Client: How does a binder grip a patch of greasy side chains without leaving the charged groups around its rim short of partners? That is the problem posed by this target, an Alphaproteobacteria protein containing a methylated-DNA-[protein]-cysteine S-methyltransferase DNA binding domain.

The target: MVHVIPPGAPGYREANGGAMVVSSPAEVDEFVRRIGPGEVATLDDLRAALARRHGVETACPVSTAIFAGMSARAAEELRHAGQAAEQLTPWWRVLKRGGFLNPKLPGGVERQKMLLEAEGVRVSPLRKQLAVFDYEARWPADL

The starting minibinder, 81 residues in three helices: MAEVFTEEDLKELEELHKGGFPLIKAFVEAGDDYEKLRKIIEDNYDEPLSEEEMEFAARVVSLQAVQGYKEFLEAFKRRRR

Here is the predicted structure of the unmutated complex.
């Protein structure tokens, strides 16, 4: 179940003042699963896809990020239990704005880098962080 | 948060917590405790938030995490098999 927050609701200050969807852990997990091998998407790309599904202007940045993190932690648990990588929600393919790796994900940026490089996605230093420079060329076909 | 979780759900959450689902457990245990909710968000979200944005996020994200948890858990149980 998701919630739609109307324009002008208390505490909501998105730029265009449009309606906002607050997605669910399961829906965010579903959208992350649409990112294929060698592809990447930013949290803002996920937010845009969620907004499109629900016919609203935007999606909540905090819930989208945190629920993608829930997918990551659940996937790491399954991996420790022996699940094959191709059966895991591909949380490592989710980047921050600008193609930056996300230190809040399990194992930090080094874990995410290792998983991305295993799929042929090059990770490079930028402004004391790690980023995928060609992230825009790697957008998912199905998001 | 009454009636969101059955006894069976709580037992499954205990197993997931032992096996690495700490974020879901943290939201459930935090309930309406704003300081706990703020900590969870700060630990799991990498952008600065104003106090008003944090208060909004704490309310909305915790509600969605708790209300949507059962659906999320069912999806993961199917994959473990």
């Amino acid at each position: 179940m998701v919630h739609v927050i109307p324009p002008g609701a208390p505490g909501y200050r998105e730029a265009n003042g449009g309606a906002m969807v607050v997605s669910s852990p399961a829906e965010v997990d579903e959208f992350v699963r649409r990112i294929g091998p060698g592809e990447v998407a930013t949290l803002d790309d996920l937010r845009a896809a969620l907004a499109r599904r629900h016919g609203v202007e935007t999606a909540c940045p905090v819930s989208t990020a945190i629920f993608a993190g829930m997918s990551a932690r659940a996937a790491e648990e399954l991996r420790h239990a022996g699940q094959a990588a191709e059966q895991l929600t591909p949380w490592w393919r989710v980047l921050k704005r600008g193609g930056f790796l996300n230190p809040k994900l399990p194992g930090g940026v080094e874990r995410q880098k290792m998983l991305l490089e295993a799929e042929g996605v090059r990770v490079s230093p930028l402004r004391k962080q790690l980023a995928v420079f060609d992230y825009e060329a790697r957008w998912p076909a199905d998001l | 948060m009454a009636e969101v979780f059955t006894e069976e759900d709580l037992k499954e959450l205990e197993e997931l917590h032992k096996g690495g689902f700490p974020l879901i457990k943290a939201f459930v245990e935090a309930g309406d405790d704003y300081e706990k909710l703020r900590k969870i968000i700060e630990d799991n979200y990498d952008e600065p938030l104003s106090e008003e944005e944090m208060e909004f996020a704490a309310r909305v994200v915790s509600l969605q995490a708790v209300q949507g948890y059962k659906e999320f858990l069912e999806a993961f149980k199917r994959r473990r098999r």

Consultant: All structures and binding outcomes here are a model's predictions, and none comes from an assay. Each mutant is compared with the baseline, the best design up to that point.

Client: What do A2P, P22S, D32N and F76W do to the binder?

Consultant: They are predicted to strengthen binding, and all enter the baseline. On helix 3, F76 touches target A74 and L78; the larger tryptophan also reaches A75, L88 and T89. On helix 1, S22 gains hydrogen bonds to target E77. Positions 2 and 32 make no lasting contact, so 22 and 76 are the likelier contributors, though neither is isolated.

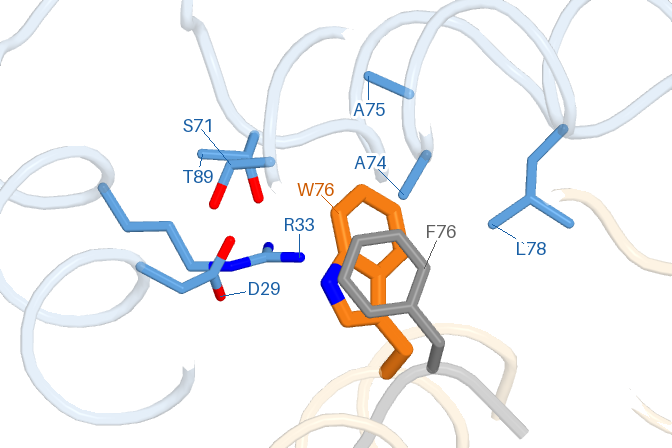
F76W near target D29, A74, A75, L78 and T89, with the old side chain gray, the new one orange and target residues blue. Throughout, dashed lines are the polar contacts of just the one model drawn; some don't hold up in repeat predictions, and the text doesn't count them.

Client: And R79K with R80I, at the end of helix 3?

Consultant: Predicted binding is essentially unchanged, so the baseline stays. Lysine keeps a positive charge beside target R33, and isoleucine settles against target Q83, which the arginine only grazes.

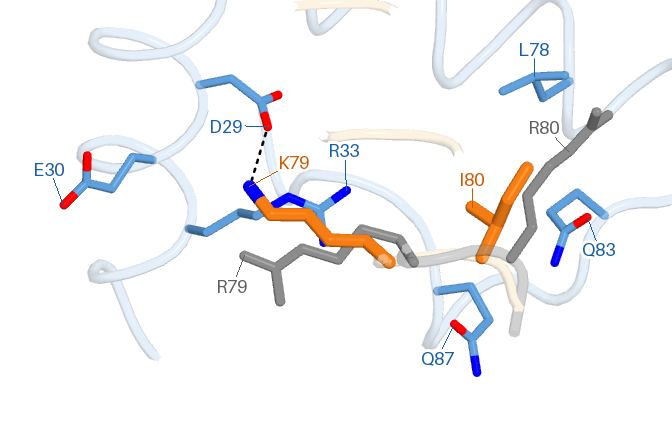
R79K and R80I near target D29, R33, L78 and Q83.

Client: What about G20S and E52D?

Consultant: This mutant is expected to be a stronger binder and becomes the baseline. S20 only brushes target M70 and R73. The shorter D52, on helix 3, gives up a hydrogen bond to the backbone of target G11. Binder G19 gains a backbone hydrogen bond to target R73, while those to E77 are lost. These exchanges don't clearly explain the gain.

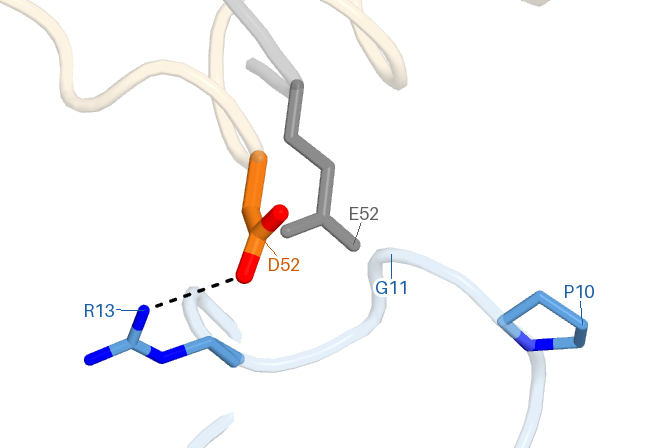
E52D near target P10, G11 and R13.

Client: How do E53R and V60L fare on helix 3?

Consultant: They are predicted to weaken binding. R53 removes a like-charge pairing with target E14, and L60 adds target I5 to valine's contact with V22. Both look reasonable chemically, so the contacts leave the loss unexplained.

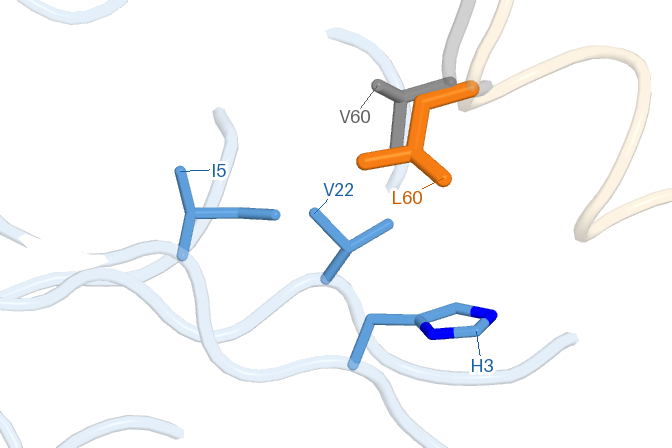
V60L near target H3, I5 and V22.

Client: What happens with S20E, I24W, Y45L and A65I?

Consultant: Predicted binding is much weaker. The binder's loop residue Y45 covers target P61, V62 and A65, whereas leucine keeps only V62. Binder A65 sits against target F67, a contact isoleucine loses, perhaps for lack of room. W24 adds target P25, and E20 finds no partner.

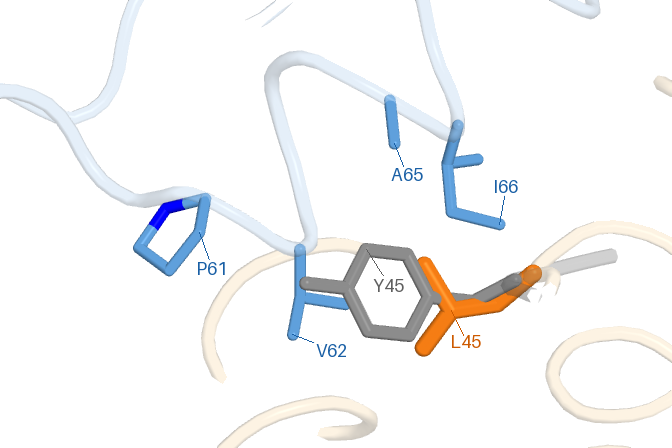
Y45L near target P61, V62, A65 and I66.

Client: And F56E with F72R?

Consultant: That pair is predicted to weaken binding sharply. On helix 3, F56 lies against target I5, M20 and V22, and F72 against target P25, D29, M70, S71 and A74. Glutamate merely skims the surface and arginine holds nothing. These largely nonpolar patches probably cannot repay the cost of stripping water from a charge.

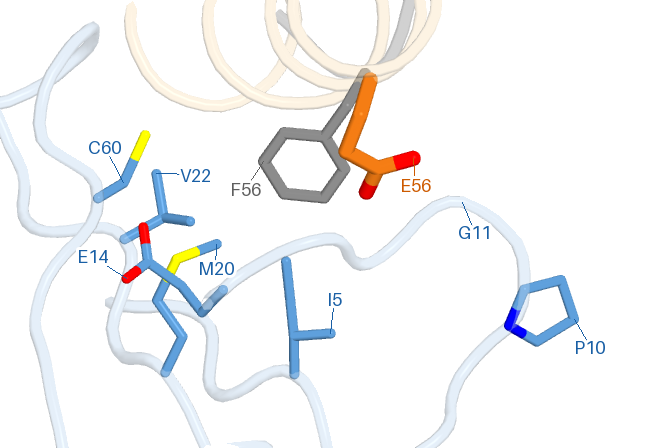
F56E near target I5, G11, M20 and V22.

Client: What of E42D, Y45L, V61N and A65F?

Consultant: Expect a far weaker binder. The model cannot place it reliably, so its contacts are unknown. In the baseline, V61 nestles against target V62, S63 and F67. A polar asparagine there, extra bulk at binder position 65 and the loss of the Y45 ring could each contribute.

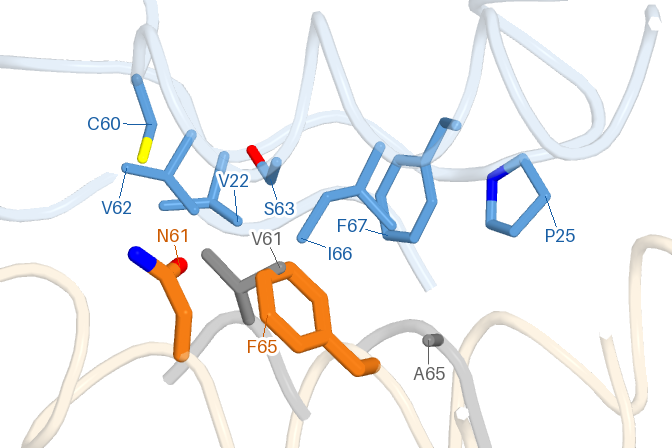
V61N and A65F near target V62, S63, I66 and F67.

Client: Suppose the replacements are S20Q, L49A, R59E and E71L.

Consultant: Predicted binding is again much weaker. Q20 reaches target R73 and E77, but trimming the loop residue L49 loses target V62. L71 gives up glutamate's contact with target A26 and its hydrogen bond to the M1 backbone. Position 59 hardly engages in either form. The losses may simply outweigh the gain.

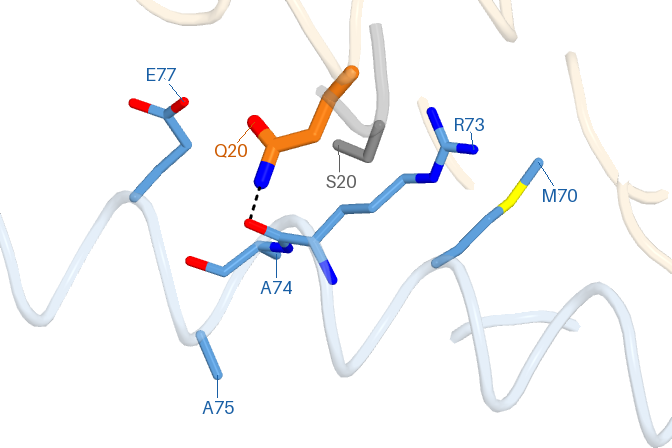
S20Q near target M70, R73 and E77.

Client: How about L16S, D46N, D52E and E71F?

Consultant: This is expected to be a weaker binder. In the binder's loop, neutral N46 trades a salt bridge with target K96 for a hydrogen bond to N102. F71 meets target D29 but loses the bond to M1, E52 regains the bond to target G11, and S16 loses faint contacts. No single cause stands out.

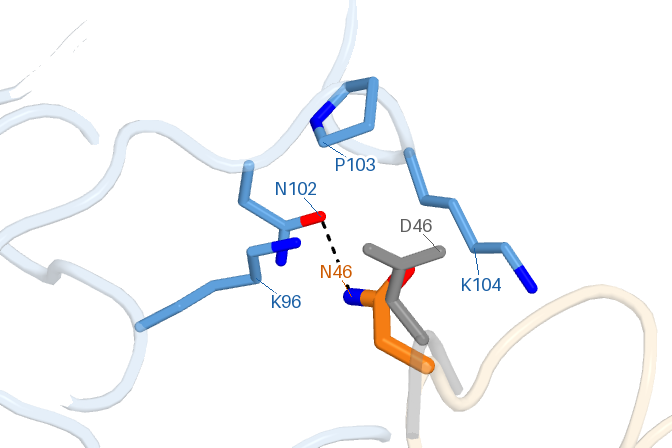
D46N near target K96, N102, P103 and K104.

Client: And L23M, E42D, D46N and W76F?

Consultant: Together they are predicted to weaken binding. M23 still touches target M70, and D42 keeps the backbone hydrogen bond to target K104. N46 again forfeits the salt bridge, while F76 loses target A75, L88 and T89 and tryptophan's hydrogen bond to D29. Either loss could matter, but this mutant cannot separate them.

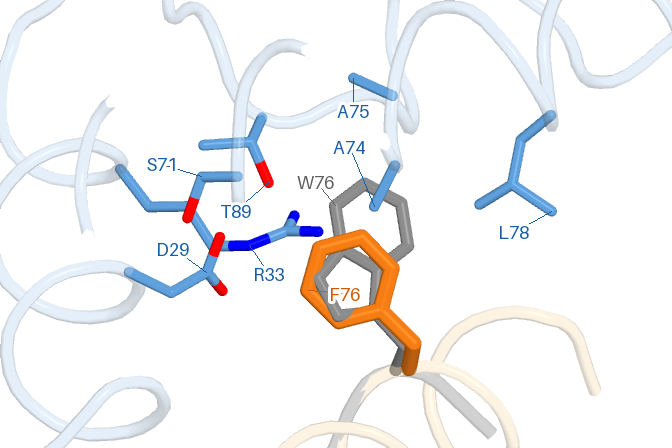
W76F near target D29, A74, A75, L78 and T89.

Client: What comes of Y45F, V61Y, F72Y and R80I?

Consultant: Predicted binding is far weaker. F45 keeps tyrosine's partners, and I80 adds target L78. However, Y61 loses target V62 and F67, and Y72 loses target M70, S71 and A74. Position 61 may be too tight for a ring, and a hydroxyl at 72 may resist burial.

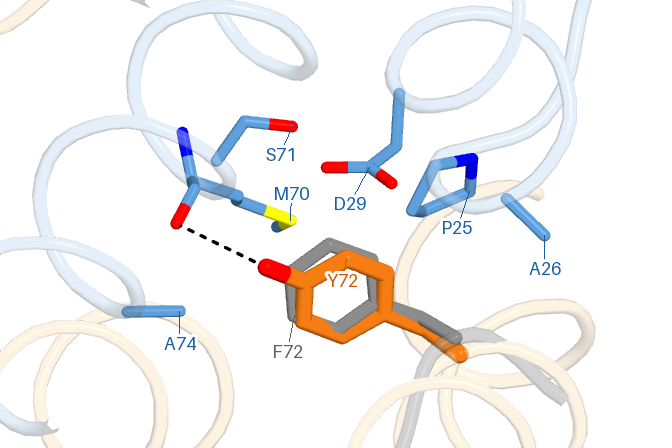
F72Y near target P25, A26, D29, M70 and A74.

Client: What do A57V, G68D, F72A and R79L give?

Consultant: A much weaker binder is expected. V57 adds target Y12 and D68 meets target S24 and P25, but alanine reaches none of the surface that F72 covers. L79 also loses a salt bridge to target D29. Removing the ring is a plausible cause, though it never changes alone.

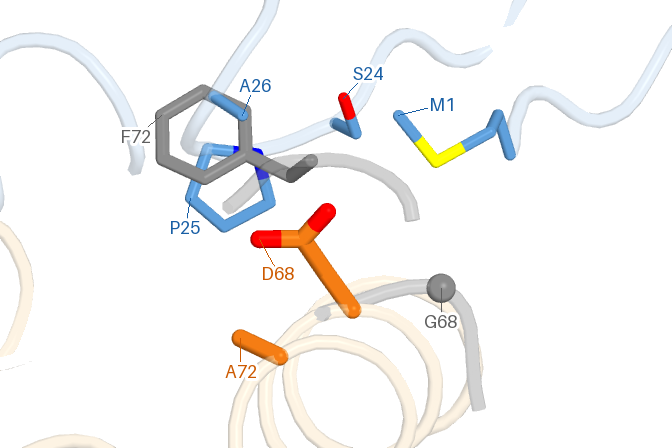
F72A and G68D near target S24, P25 and A26, with the old binder laid onto the new pose.

Client: And V4I with L16H?

Consultant: Predicted binding is stronger, and both join the baseline. Position 4 has no lasting target partner, and H16, on helix 1, only grazes target E77. Elsewhere, binder K18 gains a backbone hydrogen bond to E77, L23 meets target R73, and W76 meets target S71. The effect may be indirect, since the replaced residues' own contacts don't explain it.

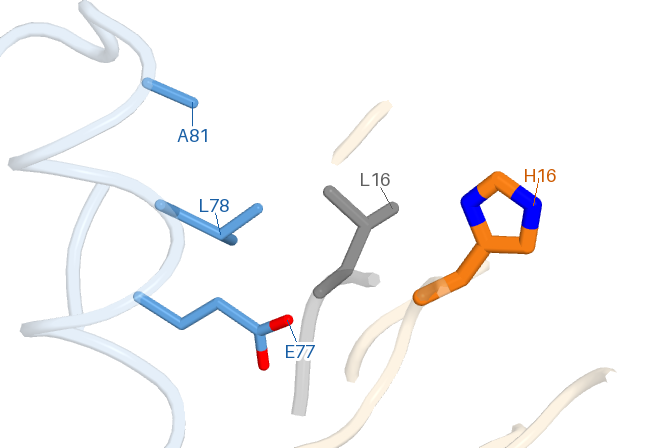
L16H near target E77, L78 and A81.

Client: How do S22E, I41R, Q64M and A65V compare?

Consultant: They are predicted to weaken binding greatly, and no dependable arrangement of the complex emerges. In the baseline, Q64 hydrogen-bonds to the backbone of target V22 and S23, which methionine cannot reproduce. The mutant also alters the S22 side chain bonded to target R73, puts a charge near target V62 and I66, and adds bulk beside F67. Any of these might contribute.

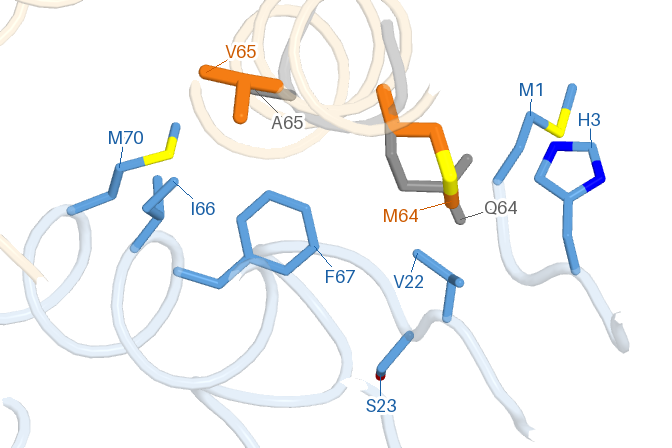
Q64M and A65V near target M1, V22, S23 and F67.

Client: What about W76H and R79K?

Consultant: Predicted binding holds about level, and the baseline stays. Histidine keeps the hydrogen bond to target D29 and the contact with A74 but covers much less surface, while K79 loses the D29 salt bridge. Histidine and tryptophan share a ring NH that phenylalanine lacks, so hydrogen bonding may matter more than size here.

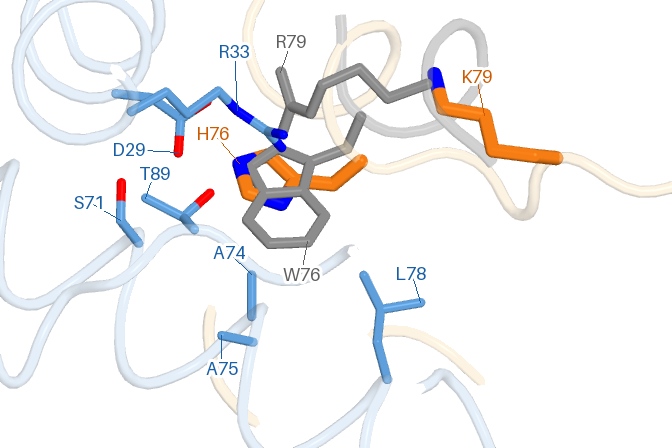
W76H and R79K near target D29, R33, A74 and L78.

Client: And L23R with A65F?

Consultant: This mutant is expected to bind far more weakly. L23 rests on target M70 and R73; arginine loses M70 and brings its positive charge close to R73. F65 touches target I66 and M70 as well as F67, yet binder I24 loses M70 and S22 loses its bond to R73. The ring may gain contacts by displacing helix 1.

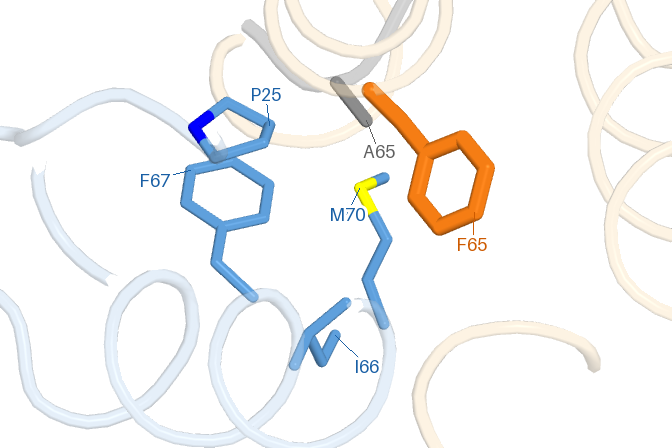
A65F near target P25, I66, F67 and M70.

Client: What do D46F and F56Y do?

Consultant: They leave predicted binding about the same and are not carried forward. F46 exchanges the salt bridge for contact with target L43, A65, K96 and N102. Y56 keeps target M20 and hydrogen-bonds to H3. A charge at 46 therefore seems dispensable if other contacts compensate, though the two effects could be cancelling.

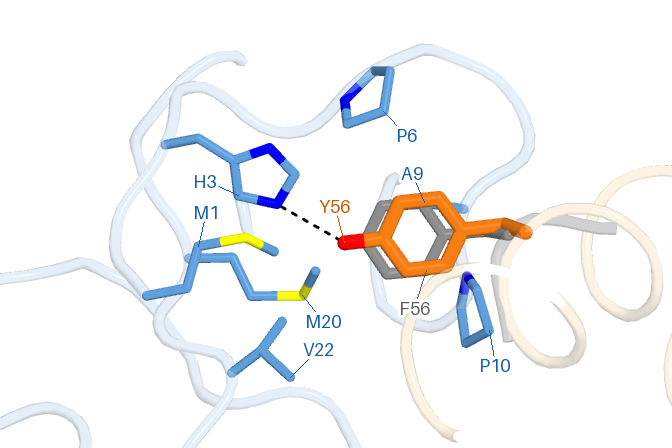
F56Y near target H3, P6, A9, P10 and M20.

Client: Which design is best overall?

Consultant: The one carrying A2P, V4I, L16H, G20S, P22S, D32N, E52D and F76W, which is predicted to bind far more strongly than the start.

Its sequence: MPEIFTEEDLKELEEHHKGSFSLIKAFVEAGNDYEKLRKIIEDNYDEPLSEDEMEFAARVVSLQAVQGYKEFLEAWKRRRR

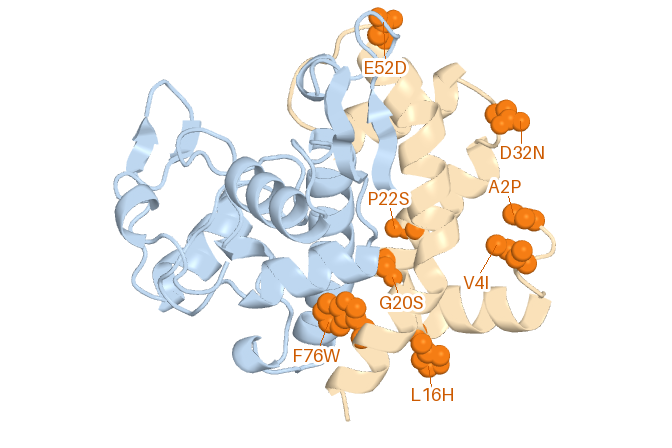
The whole final complex, with the target pale blue, the binder pale orange and side chains that differ from the start as orange spheres.

Client: So what does this target want from a binder?

Consultant: The replacements come in groups, so each preference is an inference. The predictions favor a largely nonpolar face on helix 3: an aromatic ring at 56 over target M20, phenylalanine at 72 between target P25 and M70, and compact V61 and A65 against target F67. Within that face, Q64 supplies an amide for the target's backbone. Alongside it, a ring at 45 and leucine at 49 cover target V62, while L23 and I24 cover target M70.

At the rim, they favor a ring at 76 that can hydrogen-bond to target D29, and helix 1 hydrogen bonds to target R73 and E77. The salt bridges from binder positions 46 and 79 look negotiable, although both mutants with N46 are predicted to be weaker. They disfavor charge at 56 or 72, shrinking or hydroxylating F72, a polar or bulky residue at 61, anything larger than alanine at 65, and a positive charge at 23 beside target R73.